User: A tyrosine on a loop, flanked by strands and a short acidic helix, marks this site on a PrcB family protease complex subunit from Fulvivirga.

The target is: MKKLLASFALLLVLSGCSTDGDPQLETFTTAIEPIIIGQGNLYGNGEENISKQNLLINNVDDWNQIISKMNTVNTETDNFSETDIDFSTHQIIAIFDDIKSTGGYSLELNLTQESQRIVAEITSQAFEGAAITVITQPYLIVSIPQSDLPVVFQ

The starting 68-residue minibinder is: SLREIILQIVFEIDRIINRIQNRTLRYLAYRGAPPEIRREVRRIFFDIKRILNEIAIQLLRIADRLDQ

Predicted starting complex, target first:
């Protein structure tokens, strides 16, 4: 009666483990919770002249240039939570999507710190069903503490 | 045109919603709100904008019929 337990343990070794072969770097990862500066859509029909891009902004001159562009047609930065950023302690991540032919798009950002880098994962969301037919350009701008680690956009 | 007036109003409302969302999320970060609460707040504002989108579609359909 005691001998059945020994054979059950042996069966756990078998199967098709993922031998993905991918050497997964063993990293310590920590979620970074950014401060939201602004999220929304530009409604200027592209006249703001901002291409699809992901920016790391580390100084006031580059920051003021982005603010000026976003305010080309509308006073868009009036909806920001703050505009006076201390770049000695913080940096800005600014994400601008492509121009869309409809509304209903928004951006999400997931930030994780790995041992050698900060990974910025960008995801687009859209309404289910019909969306208003209007030209829009989604954006997301956040603040995070300064870091010596490079930021990699995905 | 009525279509243009409706669109301008919808854009202004969307910007107001965005401003409220941005300032709410910044306040929640200041208070140390957990990520789950911040995600839930973002979901609520996403739903508010979806409702605005549905209303705008209906109003624009009316405007387009009046241009016949």

What are the comparisons based on?

Model: All structures and effects here are computed, with each interface judged from a prediction and nothing measured. Each round is compared with the parent, the best design so far.

User: Evaluate R19N with L25T, both in the binder's first helix.

Model: The pair probably underperforms the parent. N19 still touches target N79 and adds a hydrogen bond to its backbone, but the smaller T25 only grazes target I36, where leucine packs. Binder N22 also loses its bond to the target's Q39 backbone.

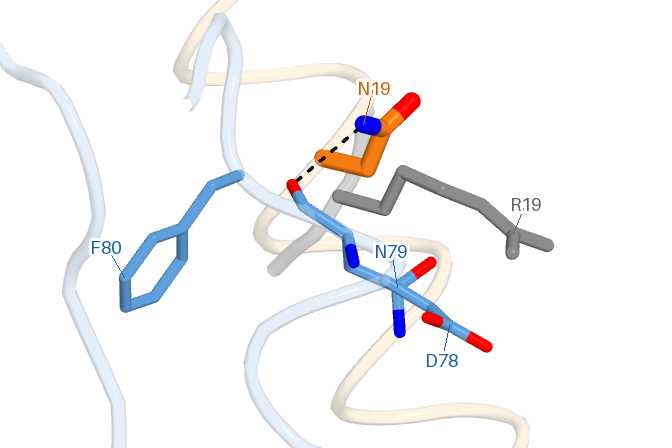
R19N near target D78, N79 and F80, with the old side chain gray, the new one orange and the target blue. These views use one predicted model apiece and draw its polar contacts as dashes; a bond that most other predictions lack is treated as absent in the text.

User: Is the binder worse after N18K and R26K?

Model: Yes, it is predicted to bind far worse. K18 trades a hydrogen bond to target Q39 for a salt bridge with E76. K26 loses arginine's salt bridge to target E82 and its contact with I35, so keeping the charge does not keep the interaction.

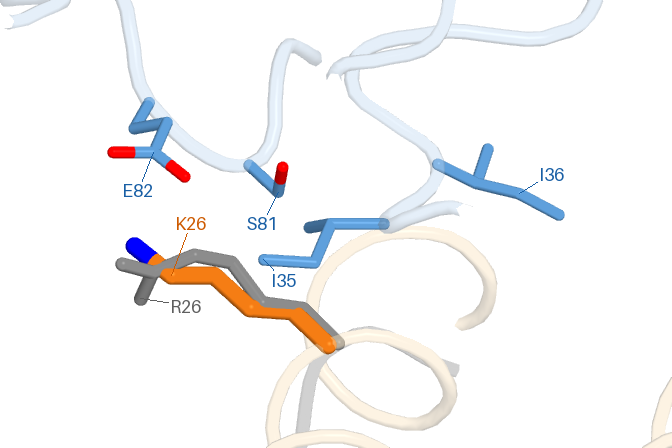
R26K near target I35, S81 and E82.

User: True or false: N18S with R19K costs some binding.

Model: False; predicted binding is retained. The small S18 bonds to the backbone of target Q39, and K19 lies against target N79 as arginine does. With no gain, the parent stays.

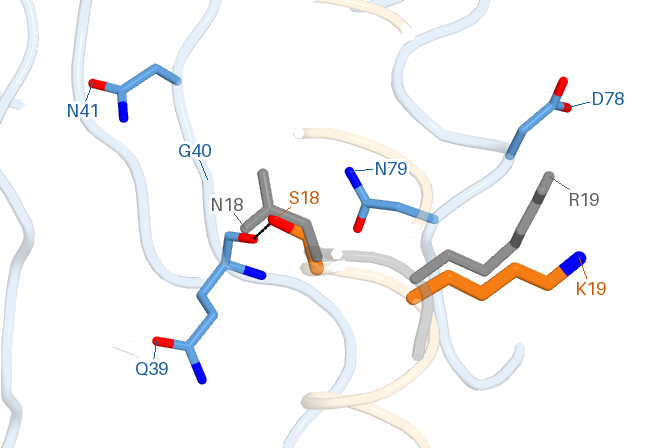
N18S and R19K near target Q39, G40 and N79.

User: Does binding survive N18Q and R19M intact?

Model: No, it weakens sharply in the prediction. Q18 bonds to the target's Q39 backbone and M19 still meets N79, so the contacts explain little. Extra length at 18 or the lost charge at 19 could be responsible.

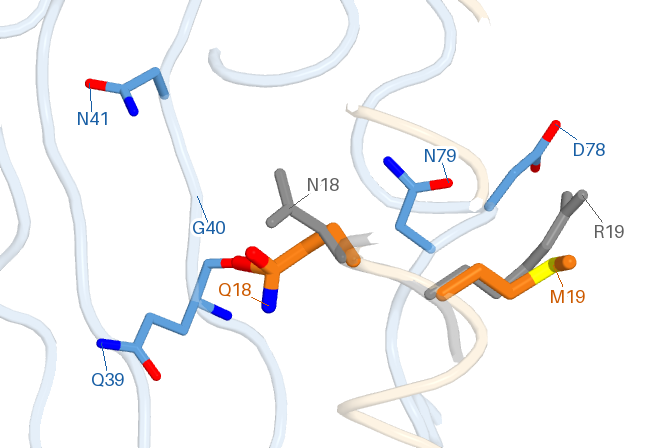
N18Q and R19M near target Q39, G40 and N79.

User: How do R15K and Q21S compare with the parent?

Model: They probably match it, and are not kept. K15 holds a hydrogen bond to target T75 but loses arginine's bond to that backbone and its salt bridge with E76. S21 no longer reaches target Q39. Those lost contacts appear dispensable here.

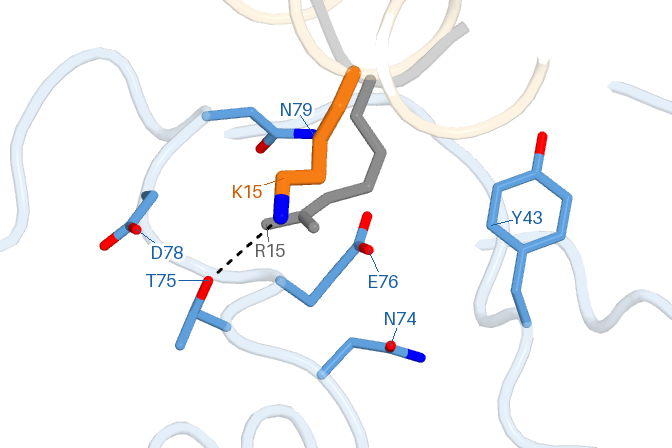
R15K near target Y43, T75 and E76.

User: Do F46W and R50K, in the second helix, make a worse binder?

Model: No, it is predicted to bind better, and becomes the parent. Phenylalanine touches only target F127, while the broader W46 also covers S106, Q125 and A126. K50 rests on F127 as arginine does. The wider coverage may help, but the two substitutions share the result.

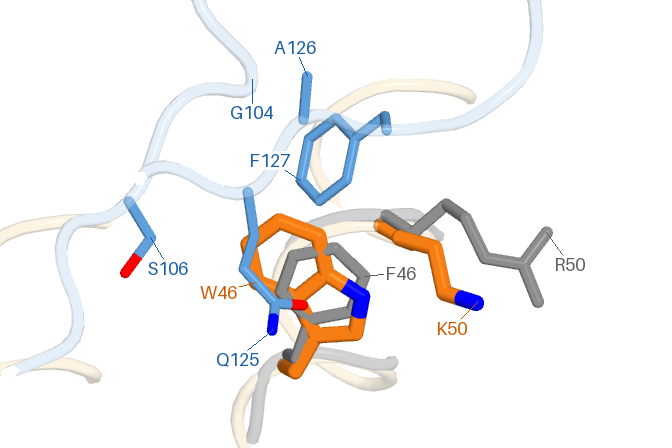
F46W and R50K near target S106, Q125, A126 and F127.

User: True or false: F11W with P35D sacrifices binding.

Model: True; the predicted loss is large, and the binder has no reliable placement. In the parent, F11 sits against target Y43 and V134, while P35 just brushes target E33. Tryptophan may be too bulky there, or aspartate may repel E33.

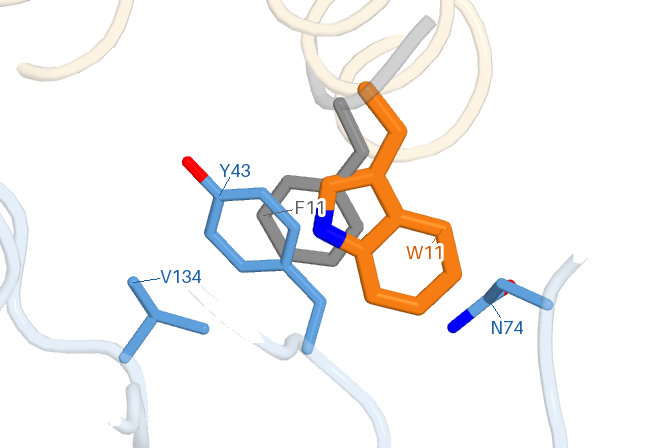
F11W laid onto the parent's pose, near target Y43, N74 and V134.

User: Does binding withstand Q21P and N53D?

Model: No, it is predicted to be far weaker, again with no trustworthy pose. The parent's Q21 bonds to target Q39, and its N53 to the target backbone at A130 and I132. Proline can disrupt a helix, and aspartate lacks asparagine's side-chain hydrogen bond donor, so either could be at fault.

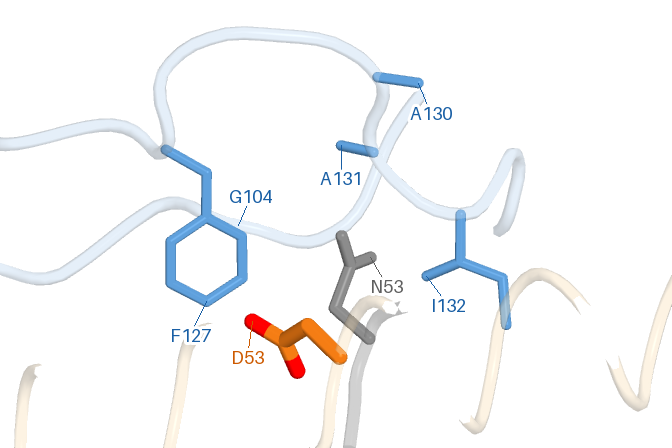
N53D laid onto the parent's pose, near target F127, A130 and I132.

User: Evaluate N22Q together with E36D.

Model: This probably falls far below the parent, and the pose changes. N22 fits against target G38 and bonds to N79, whereas Q22 finds no lasting contact. Binder position 36 has none in either form, which suggests the extra methylene at 22 spoils a close fit.

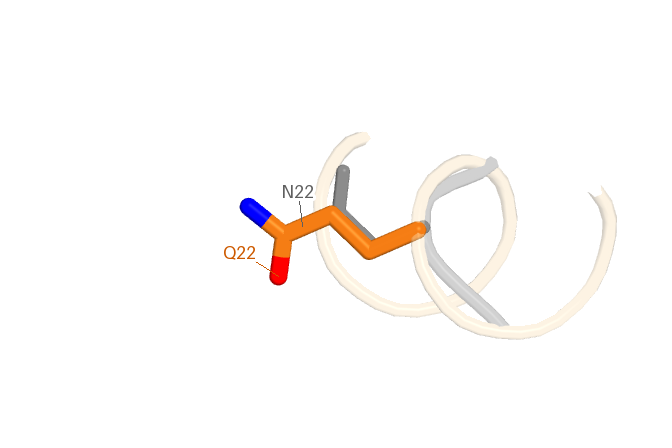
N22Q, with the old binder laid onto the new pose and no target residue close enough to draw.

User: Is the binder worse with R19D and E36D?

Model: Yes, it is expected to bind worse. D19 loses arginine's contact with target N79, and D36 stays off the target. The pose shifts, separating binder D14 from target Y43 and binder N18 from target Q39. A negative charge may be unwelcome near the target's acidic E76 and D78.

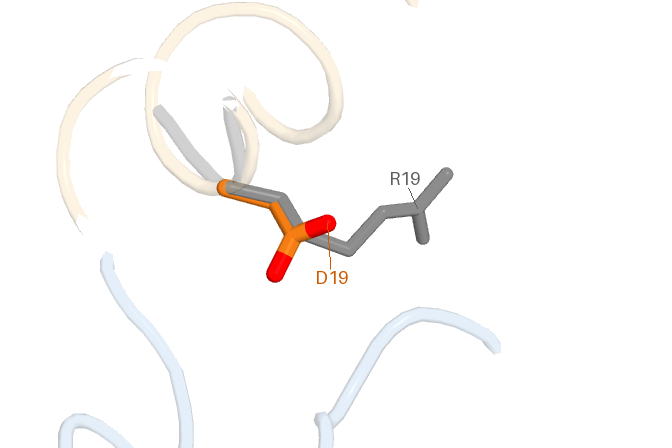
R19D, with the old binder laid onto the new pose and no target residue close enough to draw.

User: True or false: R23A with R39A gives up some binding.

Model: True, modelled binding drops. A23 loses arginine's contact with target S81, and binder N22 comes off target G38. Binder position 39 has no stable contact either way, though removing both positive charges may reduce attraction to this acidic target.

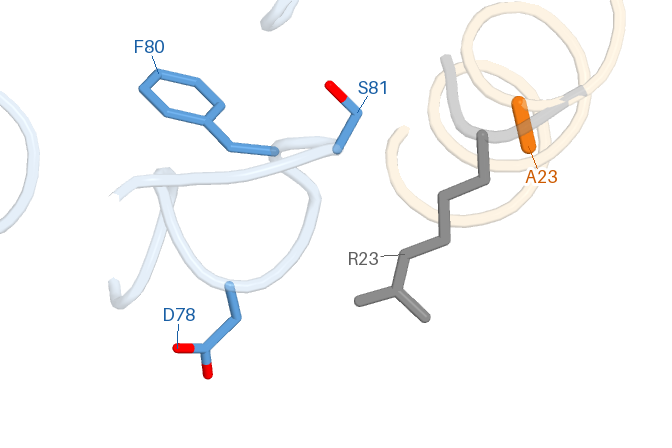
R23A near target D78, F80 and S81.

User: Does binding come through R26Y and E36D intact?

Model: Yes, it is predicted to hold level, so the parent stays. Y26 keeps arginine's packing on target I35, S81 and E82, with a hydrogen bond to E82 replacing the salt bridge. D36 again makes no contact, and its tolerance here points to N22Q and R19D as the likelier causes of the earlier losses.

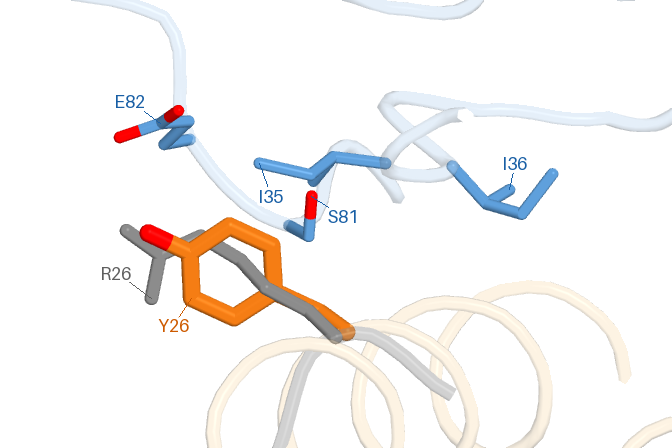
R26Y near target I35, S81 and E82.

User: Evaluate F11I and D14E against the parent.

Model: They probably outperform it by a wide margin, and both carry forward. I11 packs against target Y43 and V134 with less bulk than phenylalanine. The longer E14 keeps the bond to Y43 and also reaches target N41. Binder R15 now engages target Y43, T75 and E76, although binder N18 and K49 release target Q39. A closer fit around Y43 is plausible, but neither substitution is isolated.

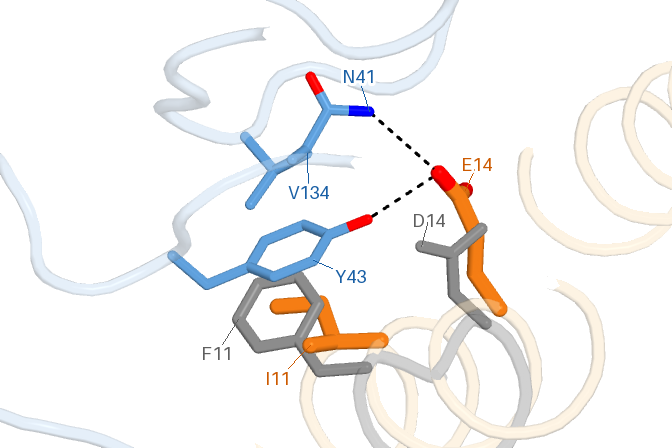
F11I and D14E near target N41, Y43 and V134.

User: Do Q8R and N53H leave the binder worse off?

Model: No, predicted binding is about the same, and neither is kept. Position 8 stays clear of the target. H53 retains the contact with target F127 and the backbone bond to I132, losing the bond to A130 but packing on G103, A131 and I132. Packing may offset the lost bond.

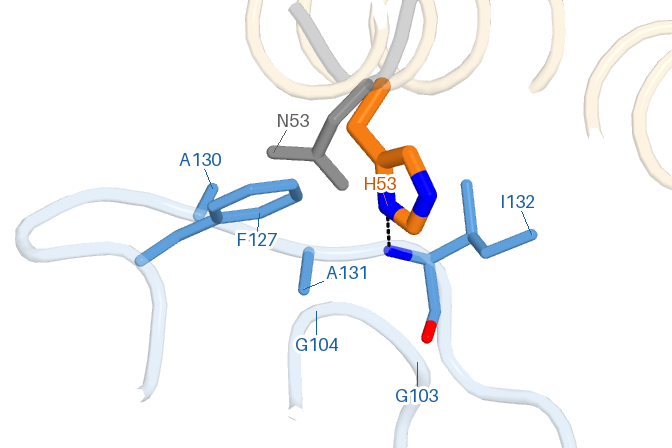
N53H near target G103, F127 and I132.

User: True or false: pairing R26Y with N53H costs binding.

Model: False; it is retained in the model, and the parent stands. Y26 again swaps the salt bridge with target E82 for a hydrogen bond, and it adds contact with I35. H53 settles as before. Two tolerated substitutions do not add up to a gain.

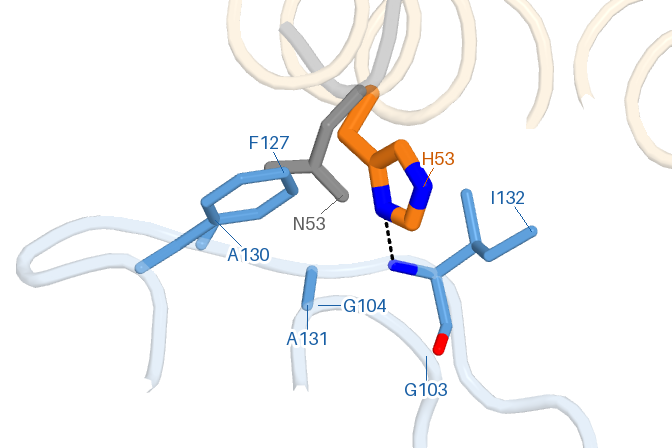
N53H near target F127, A130 and I132.

User: Does binding survive W46F with N53H?

Model: Yes, it is predicted to stay about level, leaving the parent unchanged. F46 gives up target S106, Q125 and A126 but keeps F127, which H53 and now binder K49 also touch. Tryptophan's extra coverage thus seems unnecessary in this setting, a caution against crediting it alone for the earlier gain.

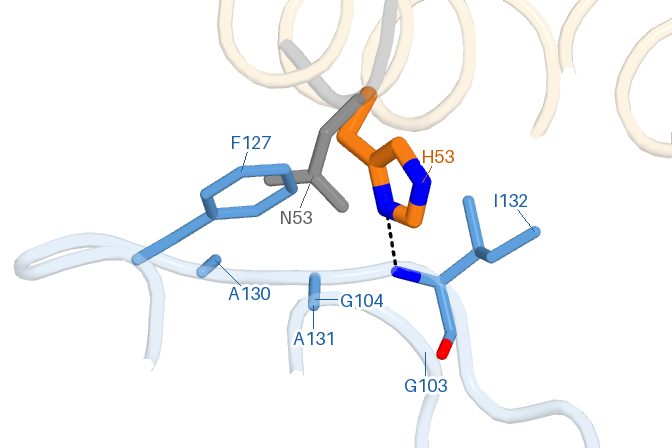
N53H near target G103, F127, A131 and I132.

User: How do N18S and L25D measure up?

Model: They probably beat the parent, and the variant replaces it. S18, like asparagine in this parent, only skims target Q39, G40 and N79. D25 packs against target I36, which leucine now hardly reaches. Binder R38 gains a bond to the target's P34 backbone, while binder E14 loses target N41. Aspartate is an unusual partner for isoleucine, and the contacts do not clearly explain the gain.

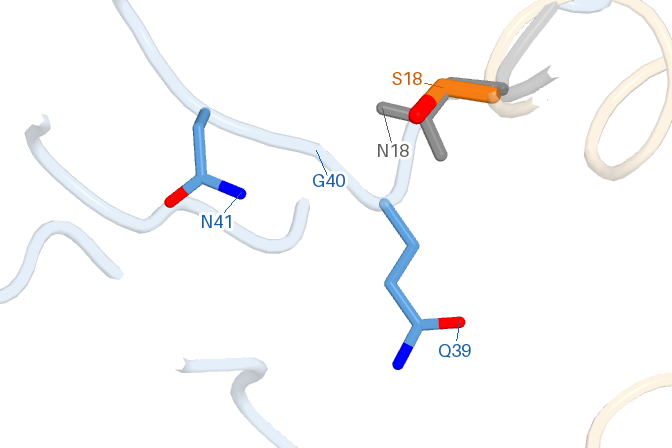
N18S near target Q39, G40 and N41.

User: Is the binder worse after R19K and L60I?

Model: No, it is expected to bind about the same, so the parent is retained. K19 preserves the positive charge and the contact with target N79. I60 loses only leucine's faint touch on target I132.

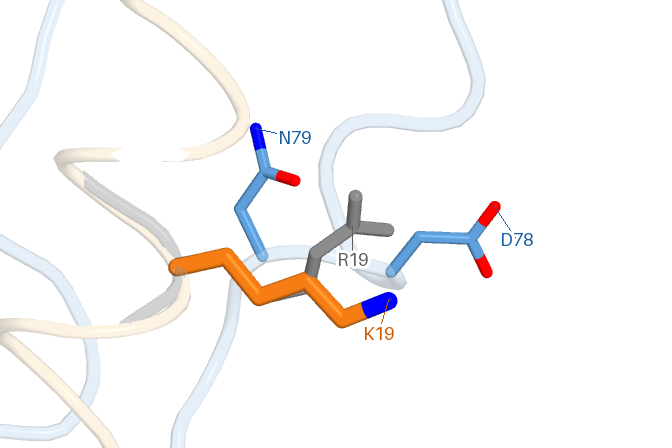
R19K near target D78 and N79.

User: Which design is best overall?

Model: The one carrying F11I, D14E, N18S, L25D, F46W and R50K. It is predicted to bind far better than the start, with a confidently modelled interface.

Its sequence is: SLREIILQIVIEIERIISRIQNRTDRYLAYRGAPPEIRREVRRIFWDIKKILNEIAIQLLRIADRLDQ

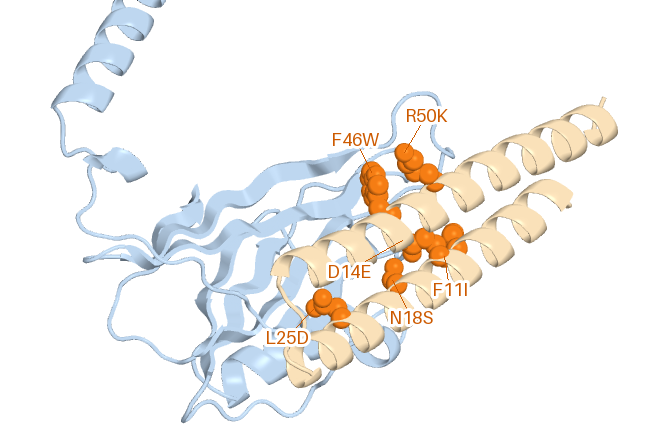
The final complex, with the target pale blue, the binder pale orange and side chains that differ from the start as orange spheres.

User: What does this target want from a binder?

Model: On the first helix, the predictions favor a compact hydrophobic residue at 11 against target Y43 and V134, together with glutamate at 14 bonding to Y43. Along the target's T75 to E82 stretch, they favor arginine or lysine at 15 and 19, asparagine at 22 for backbone bonds, arginine at 23, and arginine or tyrosine at 26 to reach E82. Small serine at 18 does well alongside aspartate at 25.

On the second helix, they favor an aromatic ring at 46 and lysine at 50 against target F127. Position 53 suits asparagine or histidine bonding to the target's I132 backbone, with I57 packing on the same loop.

They argue against tryptophan at 11, longer side chains at 18 or 22, losing the positive charge at 19 or 23, proline at 21, lysine at 26, and aspartate at 35 or 53. Each warning comes from paired substitutions, so the blame remains an inference.